# Editing a nanobody against an ArnR1-like protein

The target was an ArnR1-like winged helix-turn-helix domain-containing protein.

Target sequence: MDWDKYGFVSASKYRKKVVLALQKKPKTPKEIEEEVGYHLSHVSNTLGELSDEGIVRCLTEKRSKGRVYGLTKLGEEIAQQLVK

Starting nanobody, numbered sequentially along the chain: QVQLQESGGGLVQAGGSLRLSCAASGSISIIYSMGWYRQAPGKQRELLASIGIFGSTTYADSVKDRFTISRDNAKNTVYLQINSLKPEDTAVYYCNSIILDVGGKVGDYWGQGTQVTVSS

Predicted starting complex, target first:
């Protein structure tokens, strides 16, 4: 477990909610917005922060499809720790 | 098009074991999660076990320590090892999976089910 990355997620209600929203299945930013209730621009910025830290990644090819995000292995470990 | 196919069910004596398999096929990009449910006649379908993309597992308390879920990503297959079977384990067992297809769509897919019958 990367406790610095865990702390990065757990220190923000926005990052926590986005990570937990992706625990069940991959989602687009719009699907995350609908579940967590934050503005789409805030969801997108939060996904960017999480992606930069290796916690989430875009699972779809950018050239032909909308952006679907999922947890990385690190992201899944953090999500499991958050719900303990 | 994505399809799930269960196999490995059958008739078994109490105390016996079976290994159920569920193979995913079709235009698959990523198999995100896979799980097993069962439904006995007149009862609600219940979640037994699930396994995530990186191998984390969850089990229902009713089958904890008797059932083991595993996945083989190279074969797009999930397994359920069911040991120490009891007559109350008699049910149709269903595979479920959340899958990202090659078209970029996330879907919730189900198999047709495989019957497990445990005789006393």
């Amino acid at each position: 477990m990367d406790w610095d990355k865990y702390g990065f997620v757990s220190a923000s209600k926005y990052r926590k909610k986005v990570v937990l929203a992706l625990q069940k299945k991959p989602k687009t930013p719009k699907e995350i917005e609908e579940e967590v209730g934050y503005h789409l621009s805030h969801v997108s910025n939060t996904l960017g922060e999480l992606s930069d830290e290796g916690i989430v990644r875009c699972l779809t090819e950018k050239r032909s499809k909308g952006r679907v995000y999922g947890l990385t292995k690190l992201g899944e470990e953090i999500a499991q720790q958050l719900v303990k | 098009q994505v399809q799930l196919q269960e196999s490995g069910g059958g008739l078994v004596q109490a105390g016996g074991s079976l290994r159920l398999s569920c193979a995913a096929s079709g235009s698959i990009s990523i198999i995100y999660s896979m799980g097993w449910y069962r439904q006995a006649p007149g009862k609600q379908r219940e979640l037994l076990a699930s396994i995530g993309i990186f191998g984390s597992t969850t089990y229902a308390d009713s089958v904890k320590d008797r059932f083991t879920i595993s996945r083989d990503n190279a074969k797009n297959t999930v397994y359920l090892q069911i040991n120490s079977l009891k007559p109350e384990d008699t049910a149709v067992y269903y595979c479920n999976s959340i899958i990202l297809d090659v078209g970029g769509k996330v879907g919730d897919y189900w198999g047709q089910g495989t019957q497990v019958t445990v005789s006393s």

All structures and binding effects described here are computational predictions, not measurements.

## 1. F54Y

The CDR2 edit F54Y was predicted to be beneficial. Like phenylalanine, Tyr54 lay against the target's Thr72, Lys73 and Glu76, but it added a hydrogen bond to the Leu71 backbone. That bond may have outweighed those lost from the binder's Tyr32 and Ser56. This variant became the parent, the design on which further edits were made.

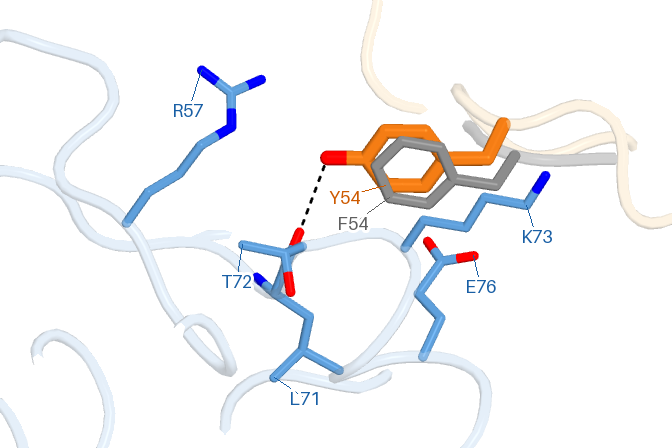
F54Y near the target's Leu71, Thr72, Lys73 and Glu76, with the old side chain gray, the new one orange and target residues blue. Only one of the repeated predictions is pictured each time, with dashes for its possible hydrogen bonds; the description keeps to bonds found in a majority of the models.

## 2. I98D

I98D, in CDR3, gave a large predicted loss. Asp98 touched the target's Lys25, as isoleucine had, but formed no salt bridge, and the binder's Tyr54 lost its bond to Leu71. New hydrogen bonds elsewhere did not compensate. Lysine has a long hydrocarbon stem, which probably suited a nonpolar neighbor here.

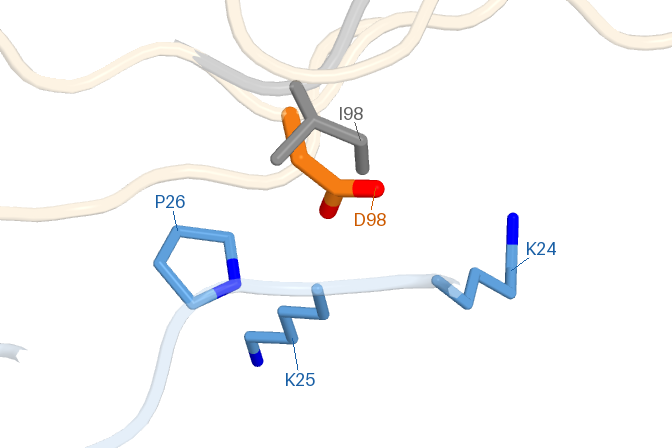
I98D beside the target's Lys24, Lys25 and Pro26.

## 3. L100I

With L100I in CDR3, the variant ranked lower than the parent. Leucine had reached the target's Leu59 and Thr60, whereas isoleucine met only Leu59. The side chains are equal in size, so branching nearer the backbone probably spoiled the fit.

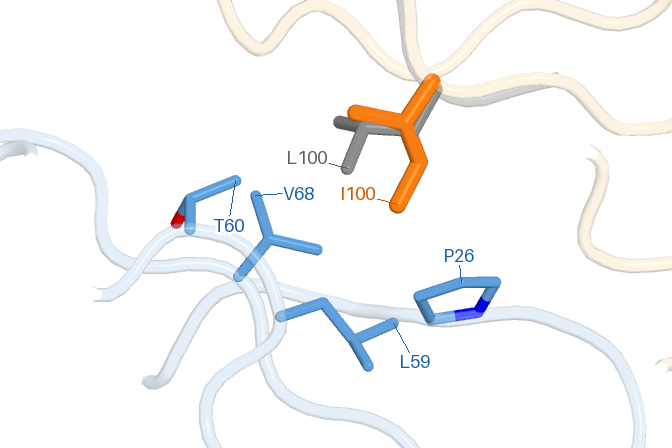
L100I with the target's Leu59 and Thr60.

## 4. V106W

The CDR3 edit V106W was predicted to be neutral and was not kept. Tryptophan retained valine's contact with the target's Pro26 and also reached Leu59. However, the binder shifted: its Ile30 and Leu100 left Leu59, and Tyr54 lost its Leu71 bond, while Tyr32 gained contacts. The larger ring seemed to trade one set of interactions for another.

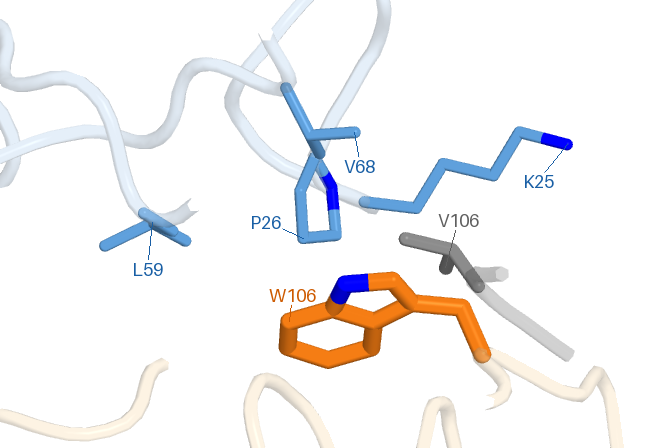
V106W near the target's Pro26 and Leu59.

## 5. Y32F and G104L

Together, Y32F in CDR1 and G104L in CDR3 scored below the parent. Phe32 kept the target's Pro26 and Leu59 but lost Lys25. Leu104 rested on Thr60, which glycine had only grazed, and bonded to Arg63 through its backbone. The binder's Ile30 and Leu100 both lost Leu59, a possible cost that could not be assigned to either edit.

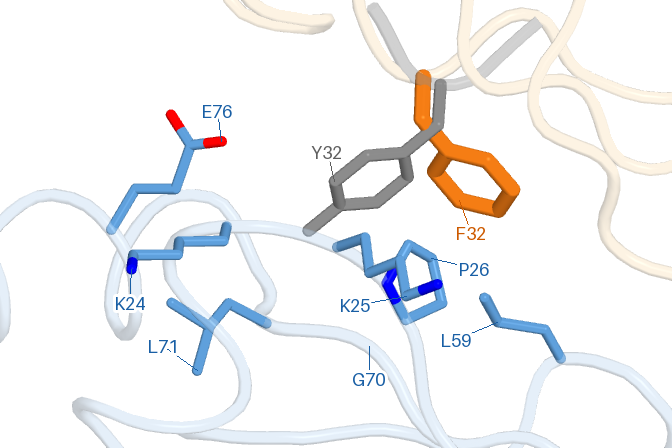
Y32F with the target's Lys25, Pro26 and Leu59.

## 6. G103D

G103D, in CDR3, left the ranking essentially unchanged. Neither glycine nor aspartate touched the target consistently, so the charge apparently found no partner. The binder's Tyr32 gained a bond to the target's Leu71 backbone, but the edit was not retained.

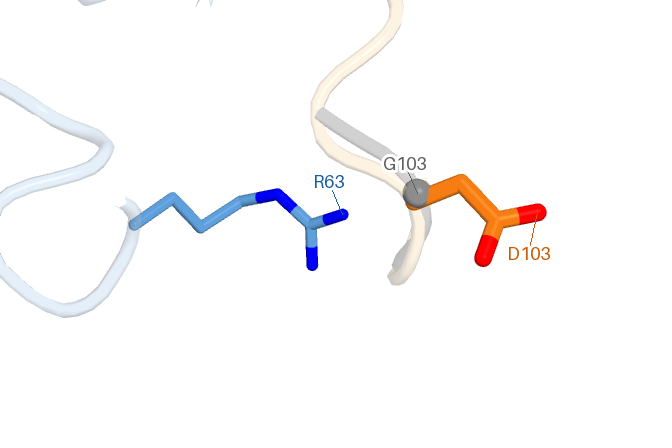
G103D and the target's Arg63.

## 7. S56N

The predicted effect of S56N, in CDR2, was negligible. Both small polar side chains only brushed the target's Glu76 and Gln80. A new backbone bond from the binder's Gly103 to the target's Arg63 brought no evident advantage, and serine stayed.

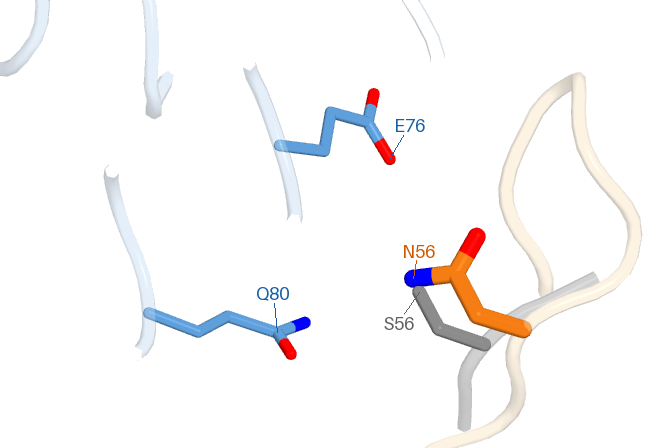
S56N near the target's Glu76 and Gln80.

## 8. Y54E and V106I

Combining Y54E in CDR2 with V106I in CDR3 was predicted to be strongly deleterious. In the parent, Tyr54 had covered the target's Thr72, Lys73 and Glu76, and Val106 had touched Pro26. The variant could not be placed reliably on the target, leaving no new contacts to interpret.

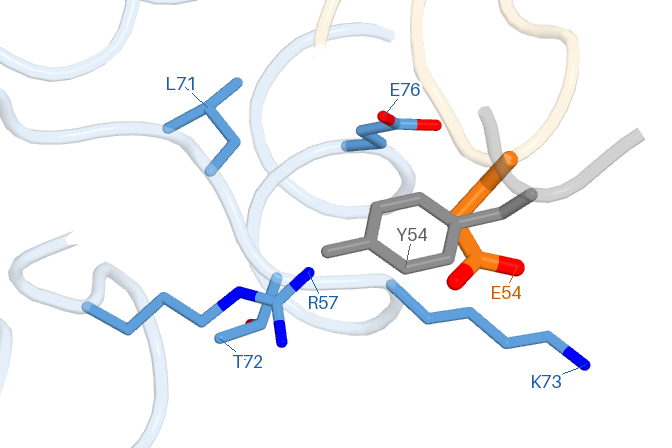
Y54E with the target's Leu71, Thr72, Lys73 and Glu76.

## 9. Y54E

Y54E alone also ranked far lower, so V106I was not needed for a large loss. Glu54 touched the target's Thr72 and Lys73 and bonded to the Lys73 backbone, but gave up tyrosine's Leu71 bond and Glu76 contact. Removing the ring and placing a negative charge near Glu76 could both have contributed.

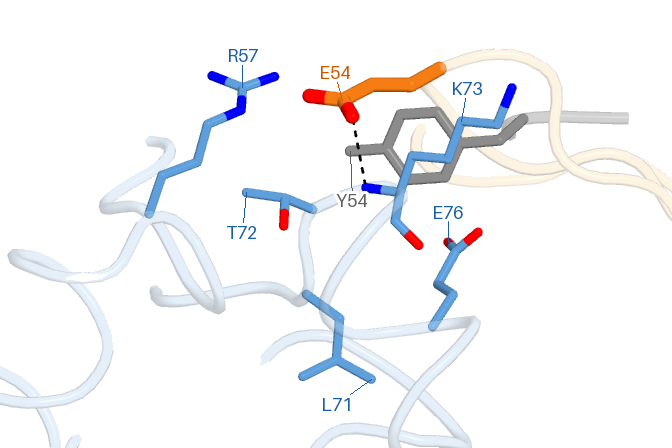
Y54E alone among the target's Leu71, Thr72, Lys73 and Glu76.

## 10. Y32Q

Y32Q, in CDR1, gave a large predicted gain. Tyrosine had touched the target's Lys25, Pro26 and Leu59; glutamine kept only Leu59, and the binder settled differently. Its Ser33 now met Pro26, framework Leu47 met Lys24, and Ser50 bonded to the Lys24 backbone. In exchange, Ile30 and Leu100 left Leu59, and Tyr54 lost its Leu71 bond.

The slimmer, flexible side chain may have permitted a better overall fit, despite making fewer contacts itself. This variant became the parent.

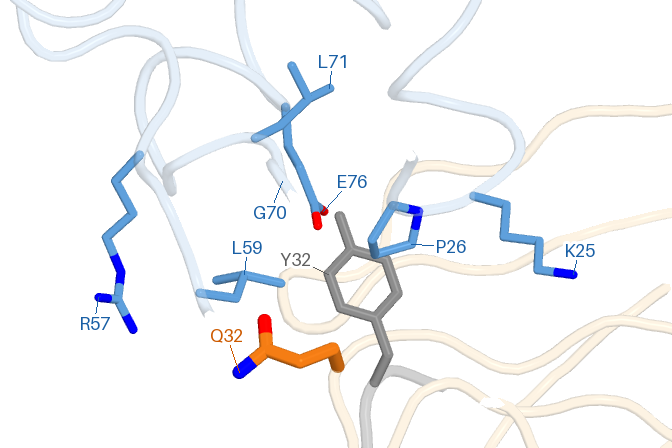
Y32Q with the target's Lys25, Pro26 and Leu59.

## 11. Q32L and S56H

The variant carrying Q32L in CDR1 and S56H in CDR2 scored far below its parent. Gln32 had touched the target's Leu59, while Ser56 now lay against Glu76 and Gln80, bonding to Glu76 through both side chain and backbone. No dependable pose emerged for the variant. Histidine may have crowded this site, but the leucine could also have been responsible.

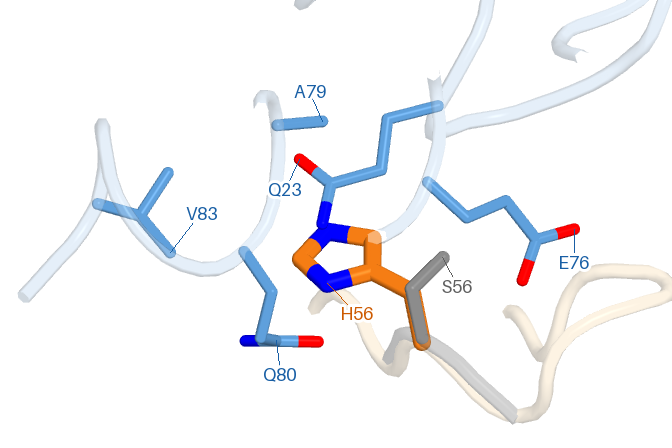
S56H near the target's Glu76 and Gln80, with the variant laid onto the parent's pose.

## 12. Y54F

Reverting the CDR2 tyrosine, Y54F, had a strongly negative predicted effect. The ring still met the target's Thr72, Lys73 and Glu76, but its backbone bond to Glu76 disappeared, as did the packing of the binder's Ser56 on Gln80. The hydroxyl thus mattered even without the Leu71 bond, although the contacts did not reveal why.

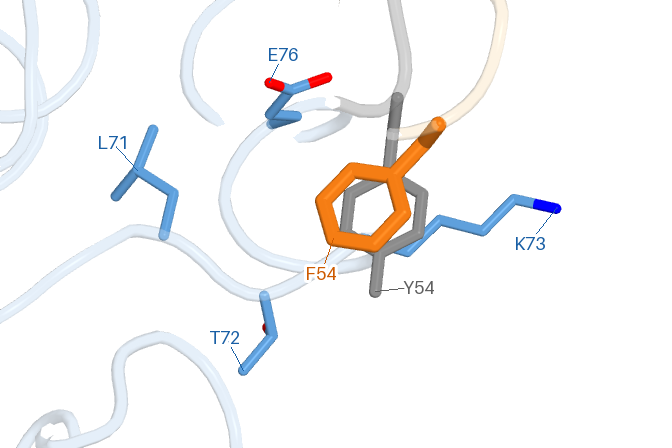
Y54F against the target's Thr72, Lys73 and Glu76.

## 13. G104N and D108N

G104N and D108N, both in CDR3, together ranked lower. Asn104 made fuller contact with the target's Glu61 than glycine had, but neutral Asn108 could not keep aspartate's salt bridge to Lys25. The binder's Ser56 also lost contacts with Glu76 and Gln80. The missing charge pair was a plausible cause, though it was not tested alone.

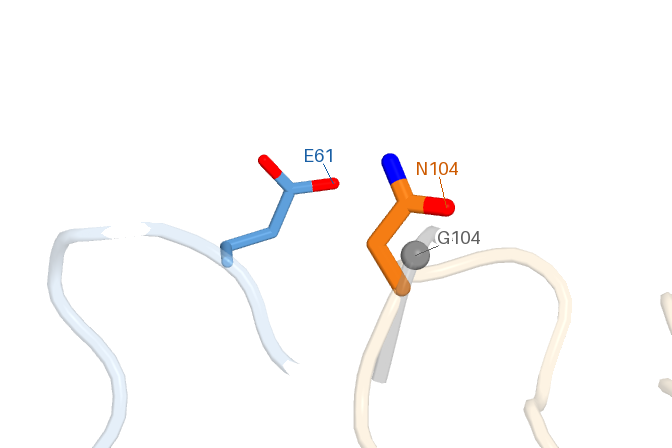
G104N beside the target's Glu61.

## 14. S50T and Y54I

A large predicted loss followed the CDR2 edits S50T and Y54I. Thr50 still touched the target's Lys24 but lacked serine's bonds to the Gln23 and Lys24 backbone. Ile54 kept Lys73 and Glu76 while trading Thr72 for Glu77. The binder's Gly55 and Thr57 lost backbone bonds, suggesting that one or both branched side chains had disturbed the loop.

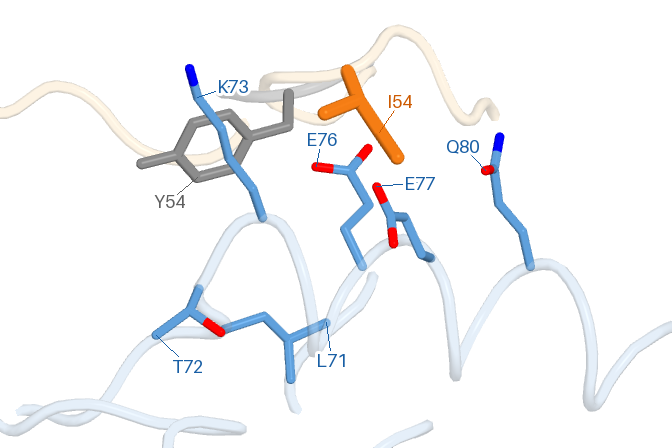
Y54I with the target's Thr72, Lys73, Glu76 and Glu77.

## 15. I53F and Y54W

With I53F and Y54W in CDR2, the variant ranked far below the parent. Trp54 covered the same target residues as tyrosine, but both edited positions lost their backbone bonds to Glu76. The binder shifted, breaking its Ser33 contact with Pro26 and its Leu47 contact with Lys24, while Ile30 and Leu100 returned to Leu59. The added bulk may have been incompatible with the parent's pose.

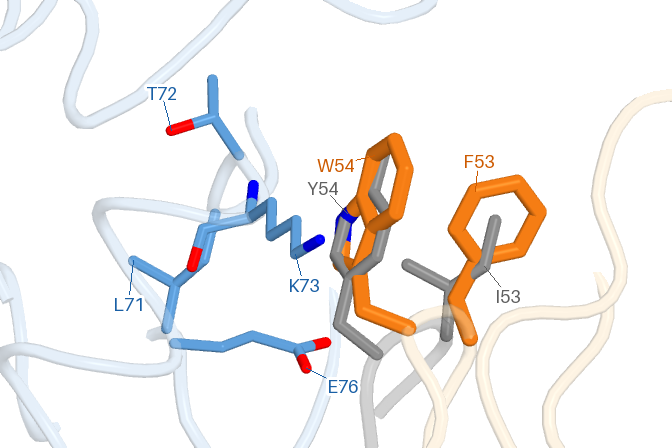
I53F and Y54W near the target's Thr72, Lys73 and Glu76.

## 16. I53N and S56Y

The CDR2 pair I53N and S56Y was predicted to be highly deleterious. Asn53 preserved the backbone bond to the target's Glu76. Tyr56 spread across Glu76, Glu77 and Gln80 but lost serine's hydrogen bonds, and the binder's Gly55 and Thr57 lost backbone bonds too. This pointed toward crowding at position 56, without excluding a cost from Asn53.

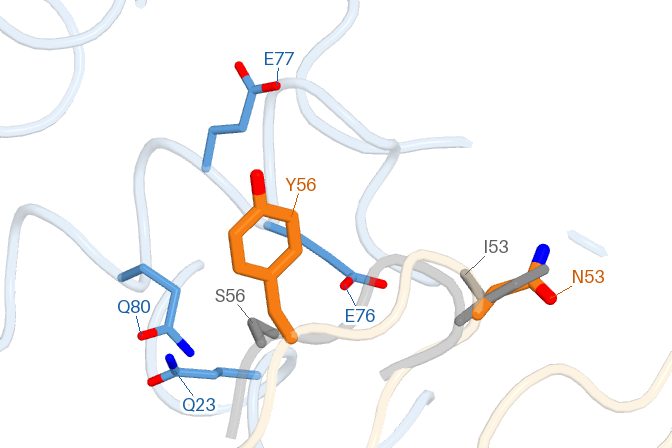
I53N and S56Y with the target's Gln23, Glu76, Glu77 and Gln80.

## 17. I53R and T58Y

I53R and T58Y, both in CDR2, scored above the parent and were kept. Arg53 retained the backbone bond to the target's Glu76 without forming a salt bridge. Tyr58 lay against Lys24, whereas threonine had touched Gln23 as well. The binder's Ser56 exchanged its side-chain bond to Glu76 for bonds to Gln23 and Gln80. That rearrangement, or a ring against the lysine stem, may have helped, but neither edit could be credited alone.

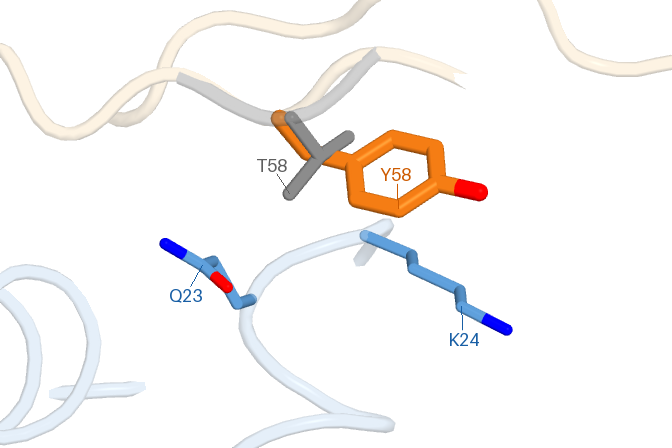
T58Y beside the target's Gln23 and Lys24.

## The resulting design

The best design was variant 17, carrying Y32Q, I53R, F54Y and T58Y. It ranked far higher than the starting nanobody, and its interface was predicted with confidence.

Final sequence: QVQLQESGGGLVQAGGSLRLSCAASGSISIIQSMGWYRQAPGKQRELLASIGRYGSTYYADSVKDRFTISRDNAKNTVYLQINSLKPEDTAVYYCNSIILDVGGKVGDYWGQGTQVTVSS

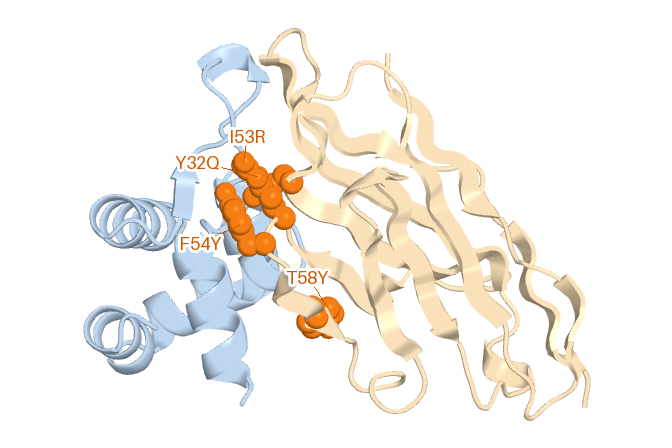
The final complex, with the target pale blue, the binder pale orange and side chains differing from the start as orange spheres.

## What the predictions favor

The predictions favor a CDR2 whose backbone, from position 53 to 57, hydrogen-bonds to the target's helical residues Glu76, Gln80 and Gln23. Tyrosine was preferred at 54, against Thr72, Lys73 and Glu76. Small serines suited 50 and 56, and Arg53 and Tyr58 were favorable as a pair.

Around the target's Lys24, Lys25 and Pro26, the binder used both packing and charge. Leu47 and Tyr58 met Lys24, Ser33 met Pro26, nonpolar Ile98 lay on Lys25 and Pro26, and Asn96 and Asp108 gave Lys25 polar and acidic partners. Gln32 and Val106 covered the target's Leu59, with glutamine strongly preferred to tyrosine at 32.

The clearest things to avoid were aspartate at 98 and glutamate or phenylalanine at 54; isoleucine at 100 was also unfavorable in the earlier pose. Rings at 56, isoleucine or tryptophan at 54, and neutralizing Asp108 were suspect, but appeared only in paired edits. Extra bulk or contact did not reliably improve predicted binding, and several large losses coincided with broken CDR2 backbone bonds.